User: A binder at this site on a Nudix hydrolase domain-containing protein faces a chemical problem: the helices and loops are rich in glutamates and other polar groups, and any water stripped from them has to be replaced by something equally suitable. How can a nanobody do that?

Target: MKKVTKILMFAYRNNNGRIEFFVQHHHDGYKNVLSGHVGDNIPDETLEQAARRETVEEFGVEPISVTNLNHKEVVDLKAQNKLSTEWAFLIEIPNTDVHYLEGNEEHGWYTLDKLEEALTWPNHQRVLPKIRKILGG

Starting nanobody: QVQLQESGGGLVQAGGSLRLSCKASGIILSIYTVTWYRQAPGKERELVALIIPNGVTFTVDSVKGRFTISRDNVQNTVYLEMNNLKPEDTAVYYCNAKDKPSGVSYWGQGTQVTVSS

Modelled complex:
């Protein structure tokens, strides 16, 4: 069984006081945050290093901050004989246009309150309480 | 027909410098994410640096400050400037061009860099 490590990227910007999150709109109708592989051709890459690299790769910007939420999701991909572990990160990016490279897929910017309603997958939704603890209230 | 050709490798003493080139035909590099990888004998291929279409770069910590990736759109070439070379930089260096939307990528055949003490 192969083991892979990924990060989940809860990337947000501060748009003149409005905190809003990047959400990918897949053409099949589901909405998700981005993810990326850790250590893909980078020996000893840490989770935080992967989060910074993926921010450059996916958004074309350096992150302002990268916060490990200490939240793990484990997915058993039996058909692929893989065990995937996903670590959640909160990532602040500059309030600029981003260079989003994921094909023809659309995206949107969602406040934290709207994010819970928008995200399709329970494993992404489960991260939101930790994000609320850090960003609000 | 897409081809990536690496050049500029060779034998150099520790502390020296080299500039690697990755010249493309059949594609326009400025719309690809271009990554330099390296592979030492008995080790897995590892990422060194990359440049995305908008010109932003990423360089791994082990070579940060010593290696610089850049792109010349007129020459359709991506460079890796390598300074203060160390024996542990000895490897075959590969250029990869990836079209992120499609996932299609192309590889060069590699250029050998050997750093002697």
């Amino acid at each position: 069984m192969k083991k892979v490590t990924k990060i989940l990227m809860f990337a947000y910007r501060n748009n003149n006081g409005r905190i809003e999150f990047f959400v990918q709109h897949h053409h099949d109708g589901y909405k998700n945050v981005l993810s990326g592989h850790v250590g893909d051709n980078i020996p000893d890459e840490t989770l935080e290093q992967a989060a910074r690299r993926e921010t450059v790769e996916e958004f074309g910007v350096e992150p302002i901050s990268v916060t490990n939420l200490n939240h793990k999701e484990v997915v058993d991909l039996k058909a692929q004989n893989k065990l995937s572990t996903e670590w959640a990160f909160l990532i602040e990016i500059p309030n600029t246009d981003v260079h989003y490279l994921e094909g023809n897929e659309e995206h949107g910017w969602y406040t934290l309150d709207k994010l819970e309603e928008a995200l399709t997958w329970p494993n992404h939704q489960r991260v939101l309480p930790k994000i609320r603890k850090i960003l609000g209230g | 027909q897409v081809q990536l050709q690496e050049s500029g490798g060779g034998l150099v003493q520790a502390g020296g410098s080299l500039r690697l080139s990755c010249k493309a035909s059949g594609i326009i590099l400025s719309i690809y994410t271009v990554t330099w990888y390296r592979q030492a004998p008995g080790k897995e291929r590892e990422l060194v640096a990359l440049i995305i279409p908008n010109g932003v770069t990423f360089t791994v910590d082990s070579v940060k400050g010593r290696f610089t990736i850049s792109r010349d759109n007129v020459q359709n070439t991506v460079y890796l400037e390598m300074n203060n070379l160390k024996p542990e930089d000895t490897a075959v260096y590969y250029c990869n061009a990836k079209d992120k939307p499609s996932g299609v990528s192309y590889w060069g055949q590699g250029t050998q860099v050997t750093v002697s003490s």

Expert: None of these binders has been made or assayed, so structures and outcomes alike are computed predictions. Numbering runs sequentially along each chain, without an antibody scheme.

At the start, the binder's framework meets target N41, I42, P43 and Q49. Its CDR2 loop lies against target R53, E57, G60 and H99, while CDR3 reaches E57, E58, L101 and G103. Each mutant is built on the best design so far, the incumbent, and compared with it.

User: What does I52→Q + P53→T + N54→K + P101→A do to the binder?

Expert: The predicted effect is negative. In the incumbent, I52 rests on target G60, and N54 hydrogen-bonds to that glycine's backbone and touches target H99. Binder P53 is peripheral, and P101 meets target G103. The mutant cannot be placed reliably, and no single substitution can be blamed.

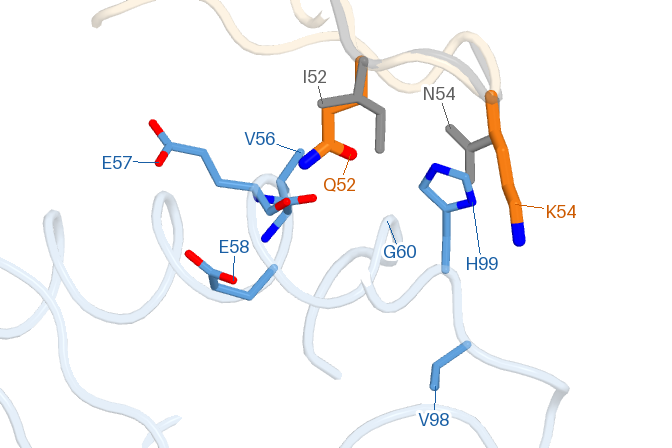
I52→Q and N54→K overlaid on the incumbent's pose near target E57, G60 and H99, with old side chains gray, new ones orange and target residues blue. These views use one predicted model apiece and draw its polar contacts as dashes; the discussion ignores those that don't recur across predictions.

User: And L50→G?

Expert: This also has a negative predicted effect. Binder L50 lies against target E57, and with glycine no dependable binding arrangement emerges. Even glutamate has a short hydrocarbon stretch for leucine to cover, so removing the side chain may leave a gap.

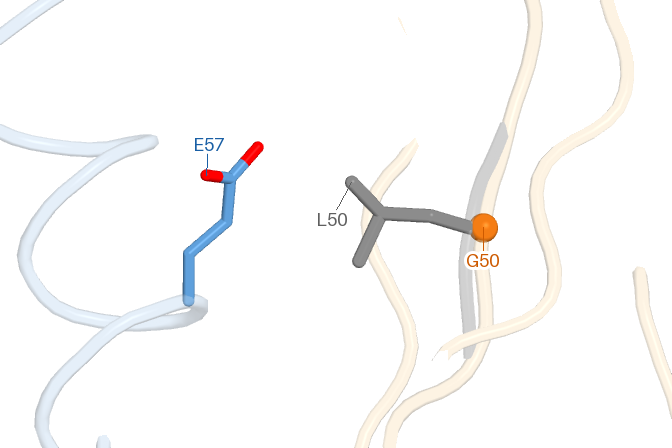
L50→G overlaid on the incumbent's pose beside target E57.

User: What about I52→R?

Expert: The effect is predicted to be negative. Isoleucine sits on target G60, where the lack of a side chain lets a partner approach the backbone closely. The mutant's placement is uncertain, but a long, charged arginine plausibly fits that surface poorly.

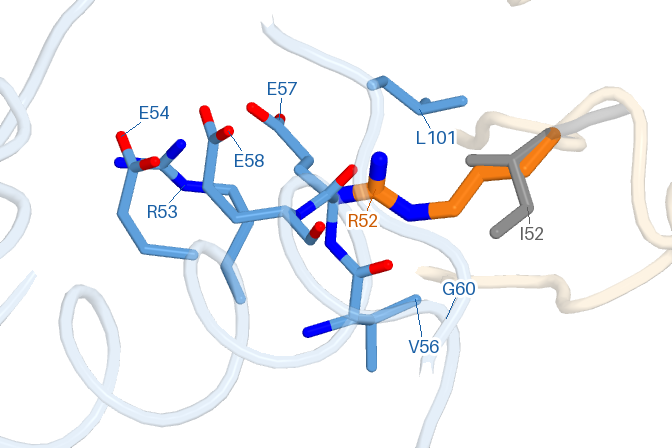
I52→R overlaid on the incumbent's pose near target R53, E57 and G60.

User: How does I52→Q fare alone?

Expert: Its predicted effect is negative too, with no trustworthy pose to show what replaces the contact with target G60. Glutamine is neutral, so charge cannot explain both results here. The position may prefer a compact, nonpolar side chain.

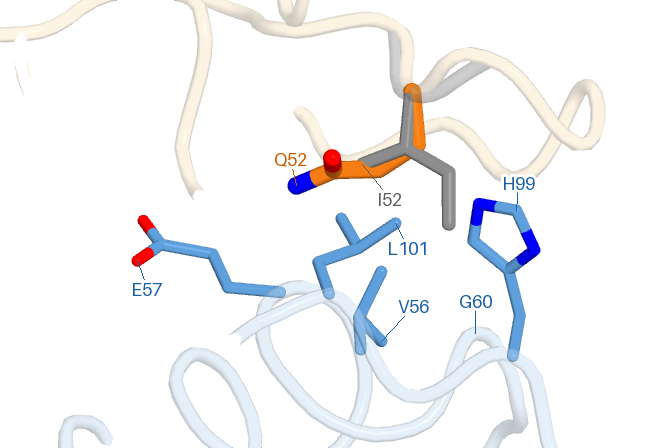
I52→Q overlaid on the incumbent's pose near target V56, E57 and G60.

User: What happens with P101→D in CDR3?

Expert: The prediction is a negative effect. Proline touches target G103, while the aspartate mutant has no clear docking position. An added carboxylate might be repelled by nearby target E102, or the loop might miss proline's rigidity.

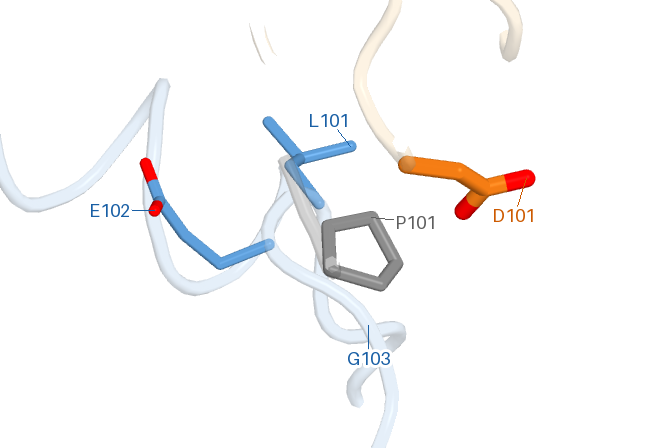
P101→D beside target L101, E102 and G103.

User: And P53→H?

Expert: The predicted effect is about neutral, so the starting design remains the incumbent. Proline grazes target H99 and L101, and histidine only grazes H99. With so little contact, there seems to be little to gain or lose.

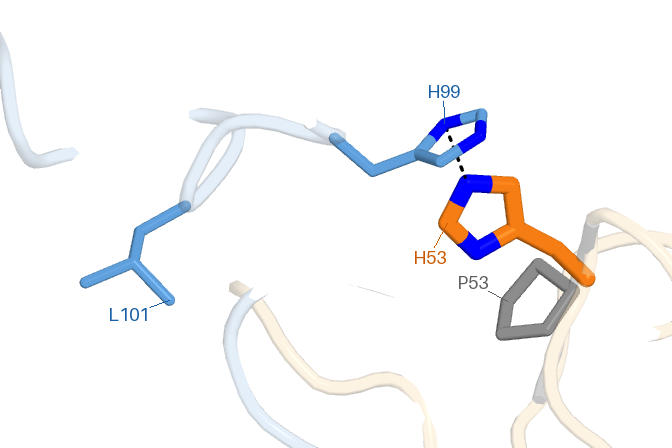
P53→H beside target H99 and L101.

User: What does K100→L do?

Expert: It has a negative predicted effect. Binder K100 forms salt bridges with target E57 and E58 and leans on target L101. The mutant's pose is unresolved, but leucine offers hydrocarbon without charge, so lost pairing with the glutamates is a likely cost.

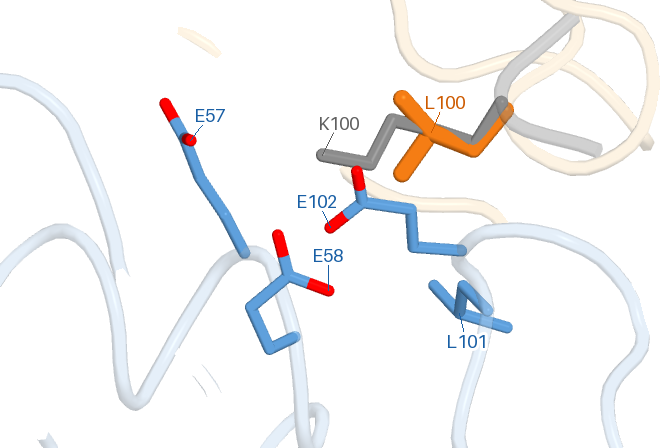
K100→L near target E57, E58, L101 and E102.

User: What about V56→L in the binder?

Expert: The predicted effect is strongly positive, and this mutant becomes the incumbent. Valine touches only target G60, whereas leucine spreads across target V56, G60, V61 and E62. Its extra carbon apparently provides the reach to cover more surface, including the target's nonpolar valines, without burying a new polar group.

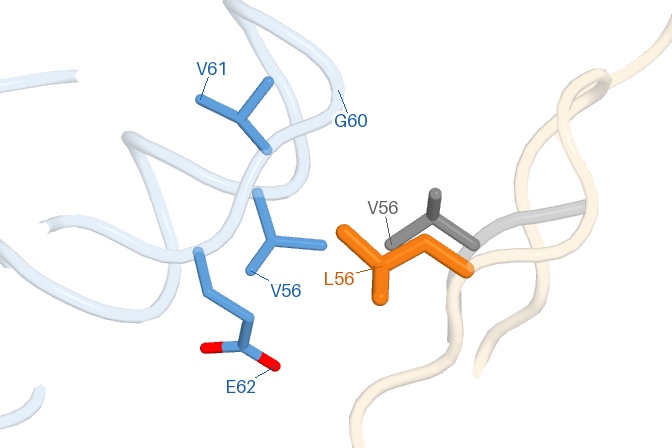
Binder V56→L with target V56, G60, V61 and E62.

User: How does L50→R + T57→I + K100→R + P101→L compare?

Expert: Here the predicted effect is strongly negative. In the incumbent, L50 covers target E57, and K100 pairs with target E58 and touches E102, while binder T57 and P101 make only glancing contacts. The mutant gives no credible complex. Losing L50 is a suspect, given the glycine result, but the four substitutions cannot be separated.

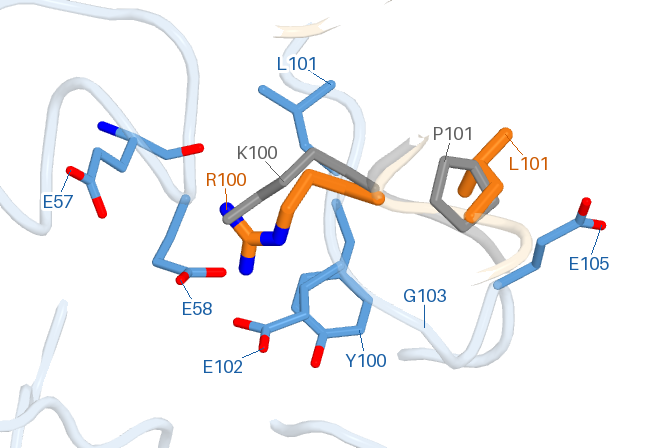
K100→R and P101→L overlaid on the incumbent's pose near target E57, E58, E102 and G103.

User: And P101→R?

Expert: A negative effect is predicted. Proline only skims target L101, E102 and G103, while arginine settles against target G103 and N104. The contacts look fuller, so they do not explain the result.

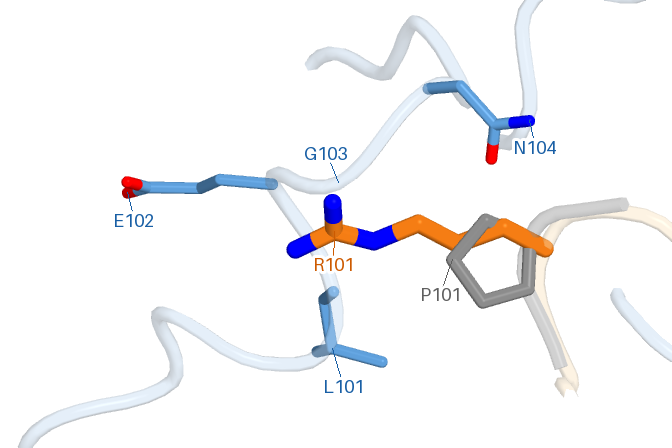
P101→R beside target L101, E102, G103 and N104.

User: What happens with F58→E?

Expert: The predicted effect is large and negative. Binder F58 lies against target R53, and aromatic rings suit arginine's flat, positively charged end. Glutamate could in principle form a salt bridge there, but no reliable pose supports one. Losing the ring and adding an acid near an acidic surface may both contribute.

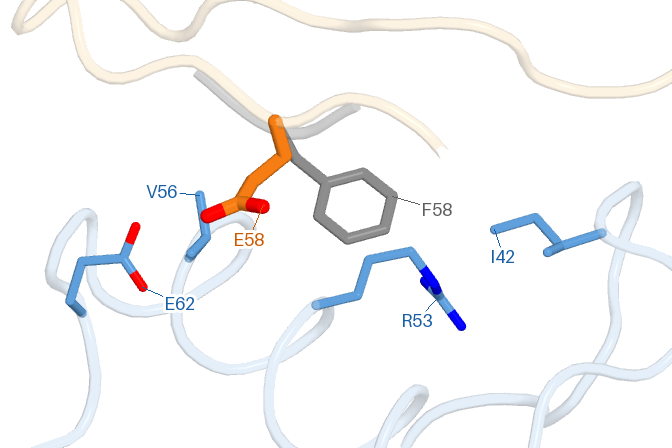
F58→E overlaid on the incumbent's pose near target I42, R53, V56 and E62.

User: What about K100→F?

Expert: Its predicted effect is strongly negative. Phenylalanine contacts target L101, and its backbone hydrogen-bonds to that of target G103, but lysine's salt bridge to target E58 and contact with E102 disappear. As with leucine, nonpolar bulk seems a poor exchange for positive charge.

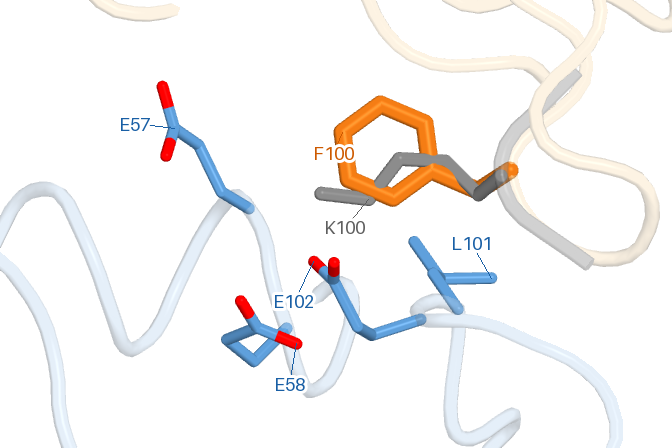
K100→F near target E57, E58, L101 and E102.

User: What does I52→V + L56→A + K100→R + P101→R do?

Expert: Together they have a positive predicted effect, and all four pass into the new incumbent. Binder position 52 shifts from target G60 to E57, A56 keeps only target G60 from leucine's broad patch, and the unchanged N54 gains packing against that glycine. Binder R100 lacks lysine's salt bridge and merely brushes target L101, E102 and G103, while R101, marginal like the proline before it, brushes G103.

These sparser contacts do not account for the gain. Added positive charge might suit the acidic site, yet P101→R alone is unfavorable, so no one substitution earns the credit.

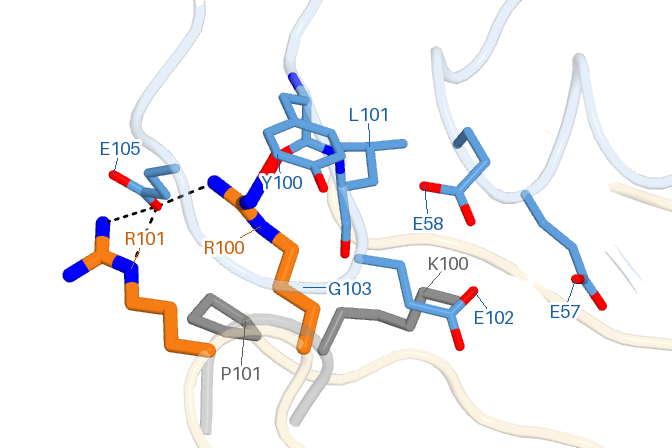
K100→R and P101→R near target E57, E58, E102 and G103.

User: How does R100→S fare?

Expert: The effect is negative in the prediction. Where arginine makes only light contact, serine rests on target L101 and forms backbone-to-backbone hydrogen bonds with target E102 and G103. Those bonds need no particular side chain, and they may not compensate for losing arginine's longer-range attraction to the glutamates.

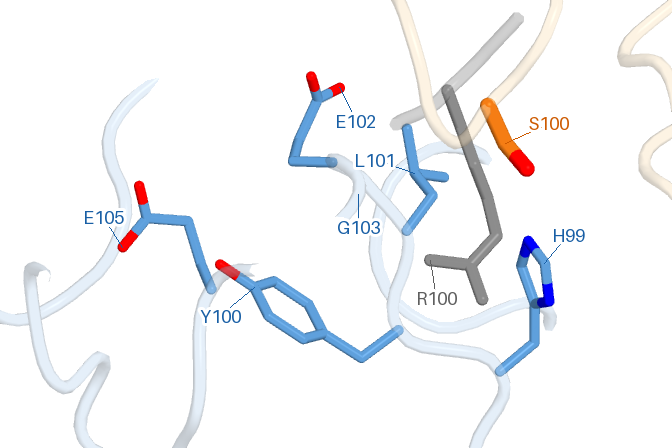
R100→S near target L101, E102, G103 and E105.

User: And R100→Y?

Expert: Again the predicted effect is negative, so R100 stays. Tyrosine trades arginine's faint contacts for a hydrogen bond between its backbone and that of target G103. Small, aliphatic and aromatic replacements all fall short here, which points to their shared lack of positive charge.

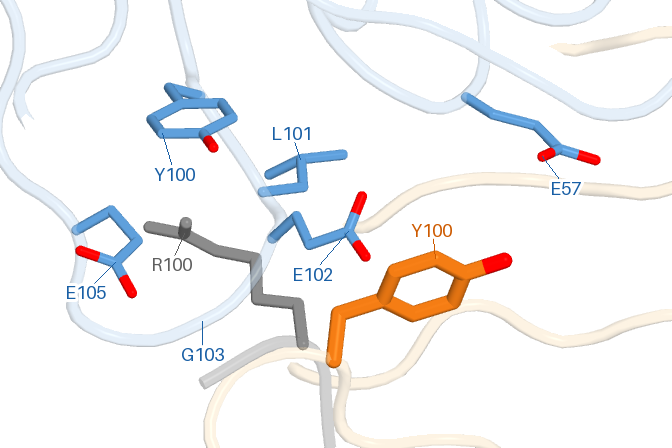
Binder R100→Y near target E57, L101, E102 and G103.

User: What about L50→Y?

Expert: A strongly negative effect is predicted. Leucine still lies against target E57 in the incumbent, and the mutant cannot be positioned with any certainty. Tyrosine's larger, rigid ring may crowd the target helix.

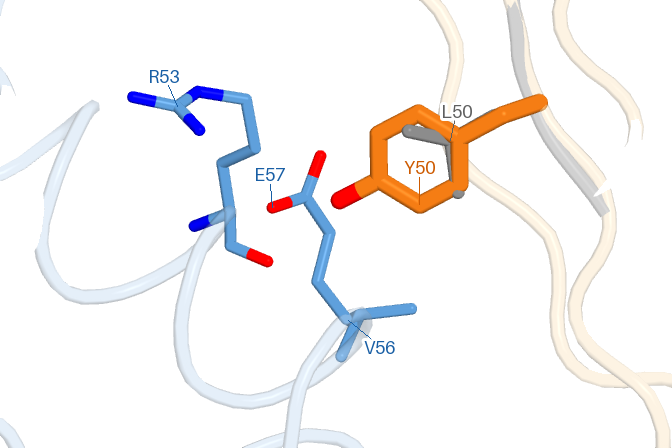
L50→Y overlaid on the incumbent's pose near target R53, V56 and E57.

User: What happens with N54→T?

Expert: The predicted effect is positive, making this mutant the incumbent. Threonine preserves asparagine's packing on target G60 and the hydrogen bond to its backbone, and adds contact with target Y100. A hydroxyl and a methyl on one short side chain plausibly serve both purposes.

Other binder residues adjust as well: V52 gains packing against target V56, D61 against target Q49 and R100 against target E58, while A56 leaves target G60. The benefit may therefore be spread across the interface.

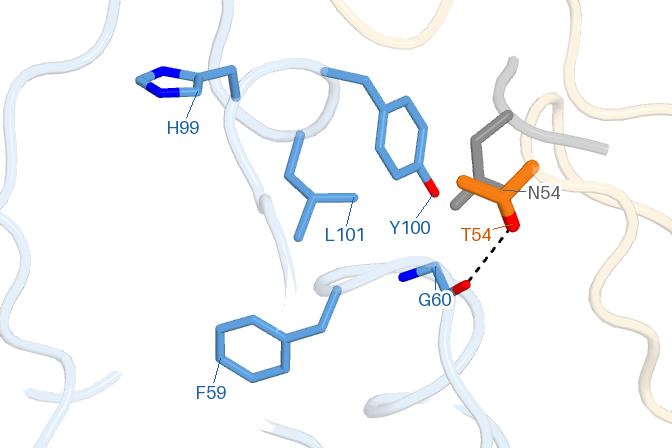
N54→T near target G60, H99 and Y100.

User: And L50→I?

Expert: This has a negative predicted effect, so leucine is kept. Isoleucine retains the contact with target E57 and adds R53, but binder R100 no longer packs against target E58. Branching closer to the backbone may shift the fit enough to disturb CDR3.

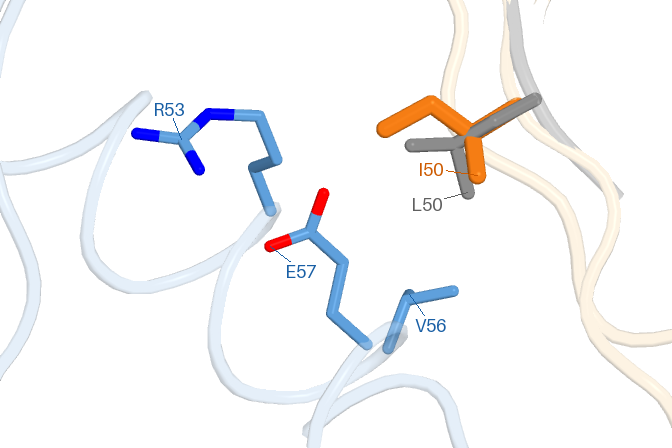
L50→I beside target R53, V56 and E57.

User: Which design comes out best overall?

Expert: The one carrying I52→V + N54→T + V56→A + K100→R + P101→R. Relative to the start, the predicted effect is strongly positive, and the interface is modelled with confidence.

Final nanobody: QVQLQESGGGLVQAGGSLRLSCKASGIILSIYTVTWYRQAPGKERELVALIVPTGATFTVDSVKGRFTISRDNVQNTVYLEMNNLKPEDTAVYYCNAKDRRSGVSYWGQGTQVTVSS

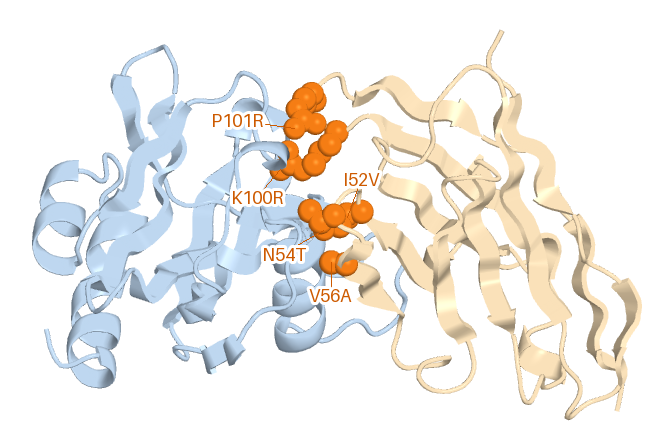
The whole final complex, with the target pale blue, the binder pale orange and side chains that differ from the start as orange spheres.

User: So what does this target want from a binder?

Expert: The predictions favor a closely fitting, largely nonpolar CDR2. That means leucine at 50 against target E57, an aromatic ring at 58 against target R53, and a compact hydrophobic residue at 52 against target V56 and G60. Threonine at 54 combines a hydrogen bond to the target backbone with packing on target Y100. Binder position 56 seems to depend on its neighbors: leucine helps greatly as a single substitution, yet the best design has alanine against target V61.

In CDR3, they favor positive charge at 100, where the final arginine forms salt bridges with target E58 and E102. Binder R101 hydrogen-bonds to the backbone of target Y100, but is favored only as part of a combination. Framework residues Y37, R45, E46, L47, V60 and D61 hold the target's N41 to P43 loop and Q49, though no mutant probes them.

The predictions argue against uncharged residues at binder position 100, long polar ones at 52, acids at 58 or 101, and changes of size or branching at 50. They favor keeping that CDR2 fit and CDR3 charge together, even when a substitution offers extra local contacts.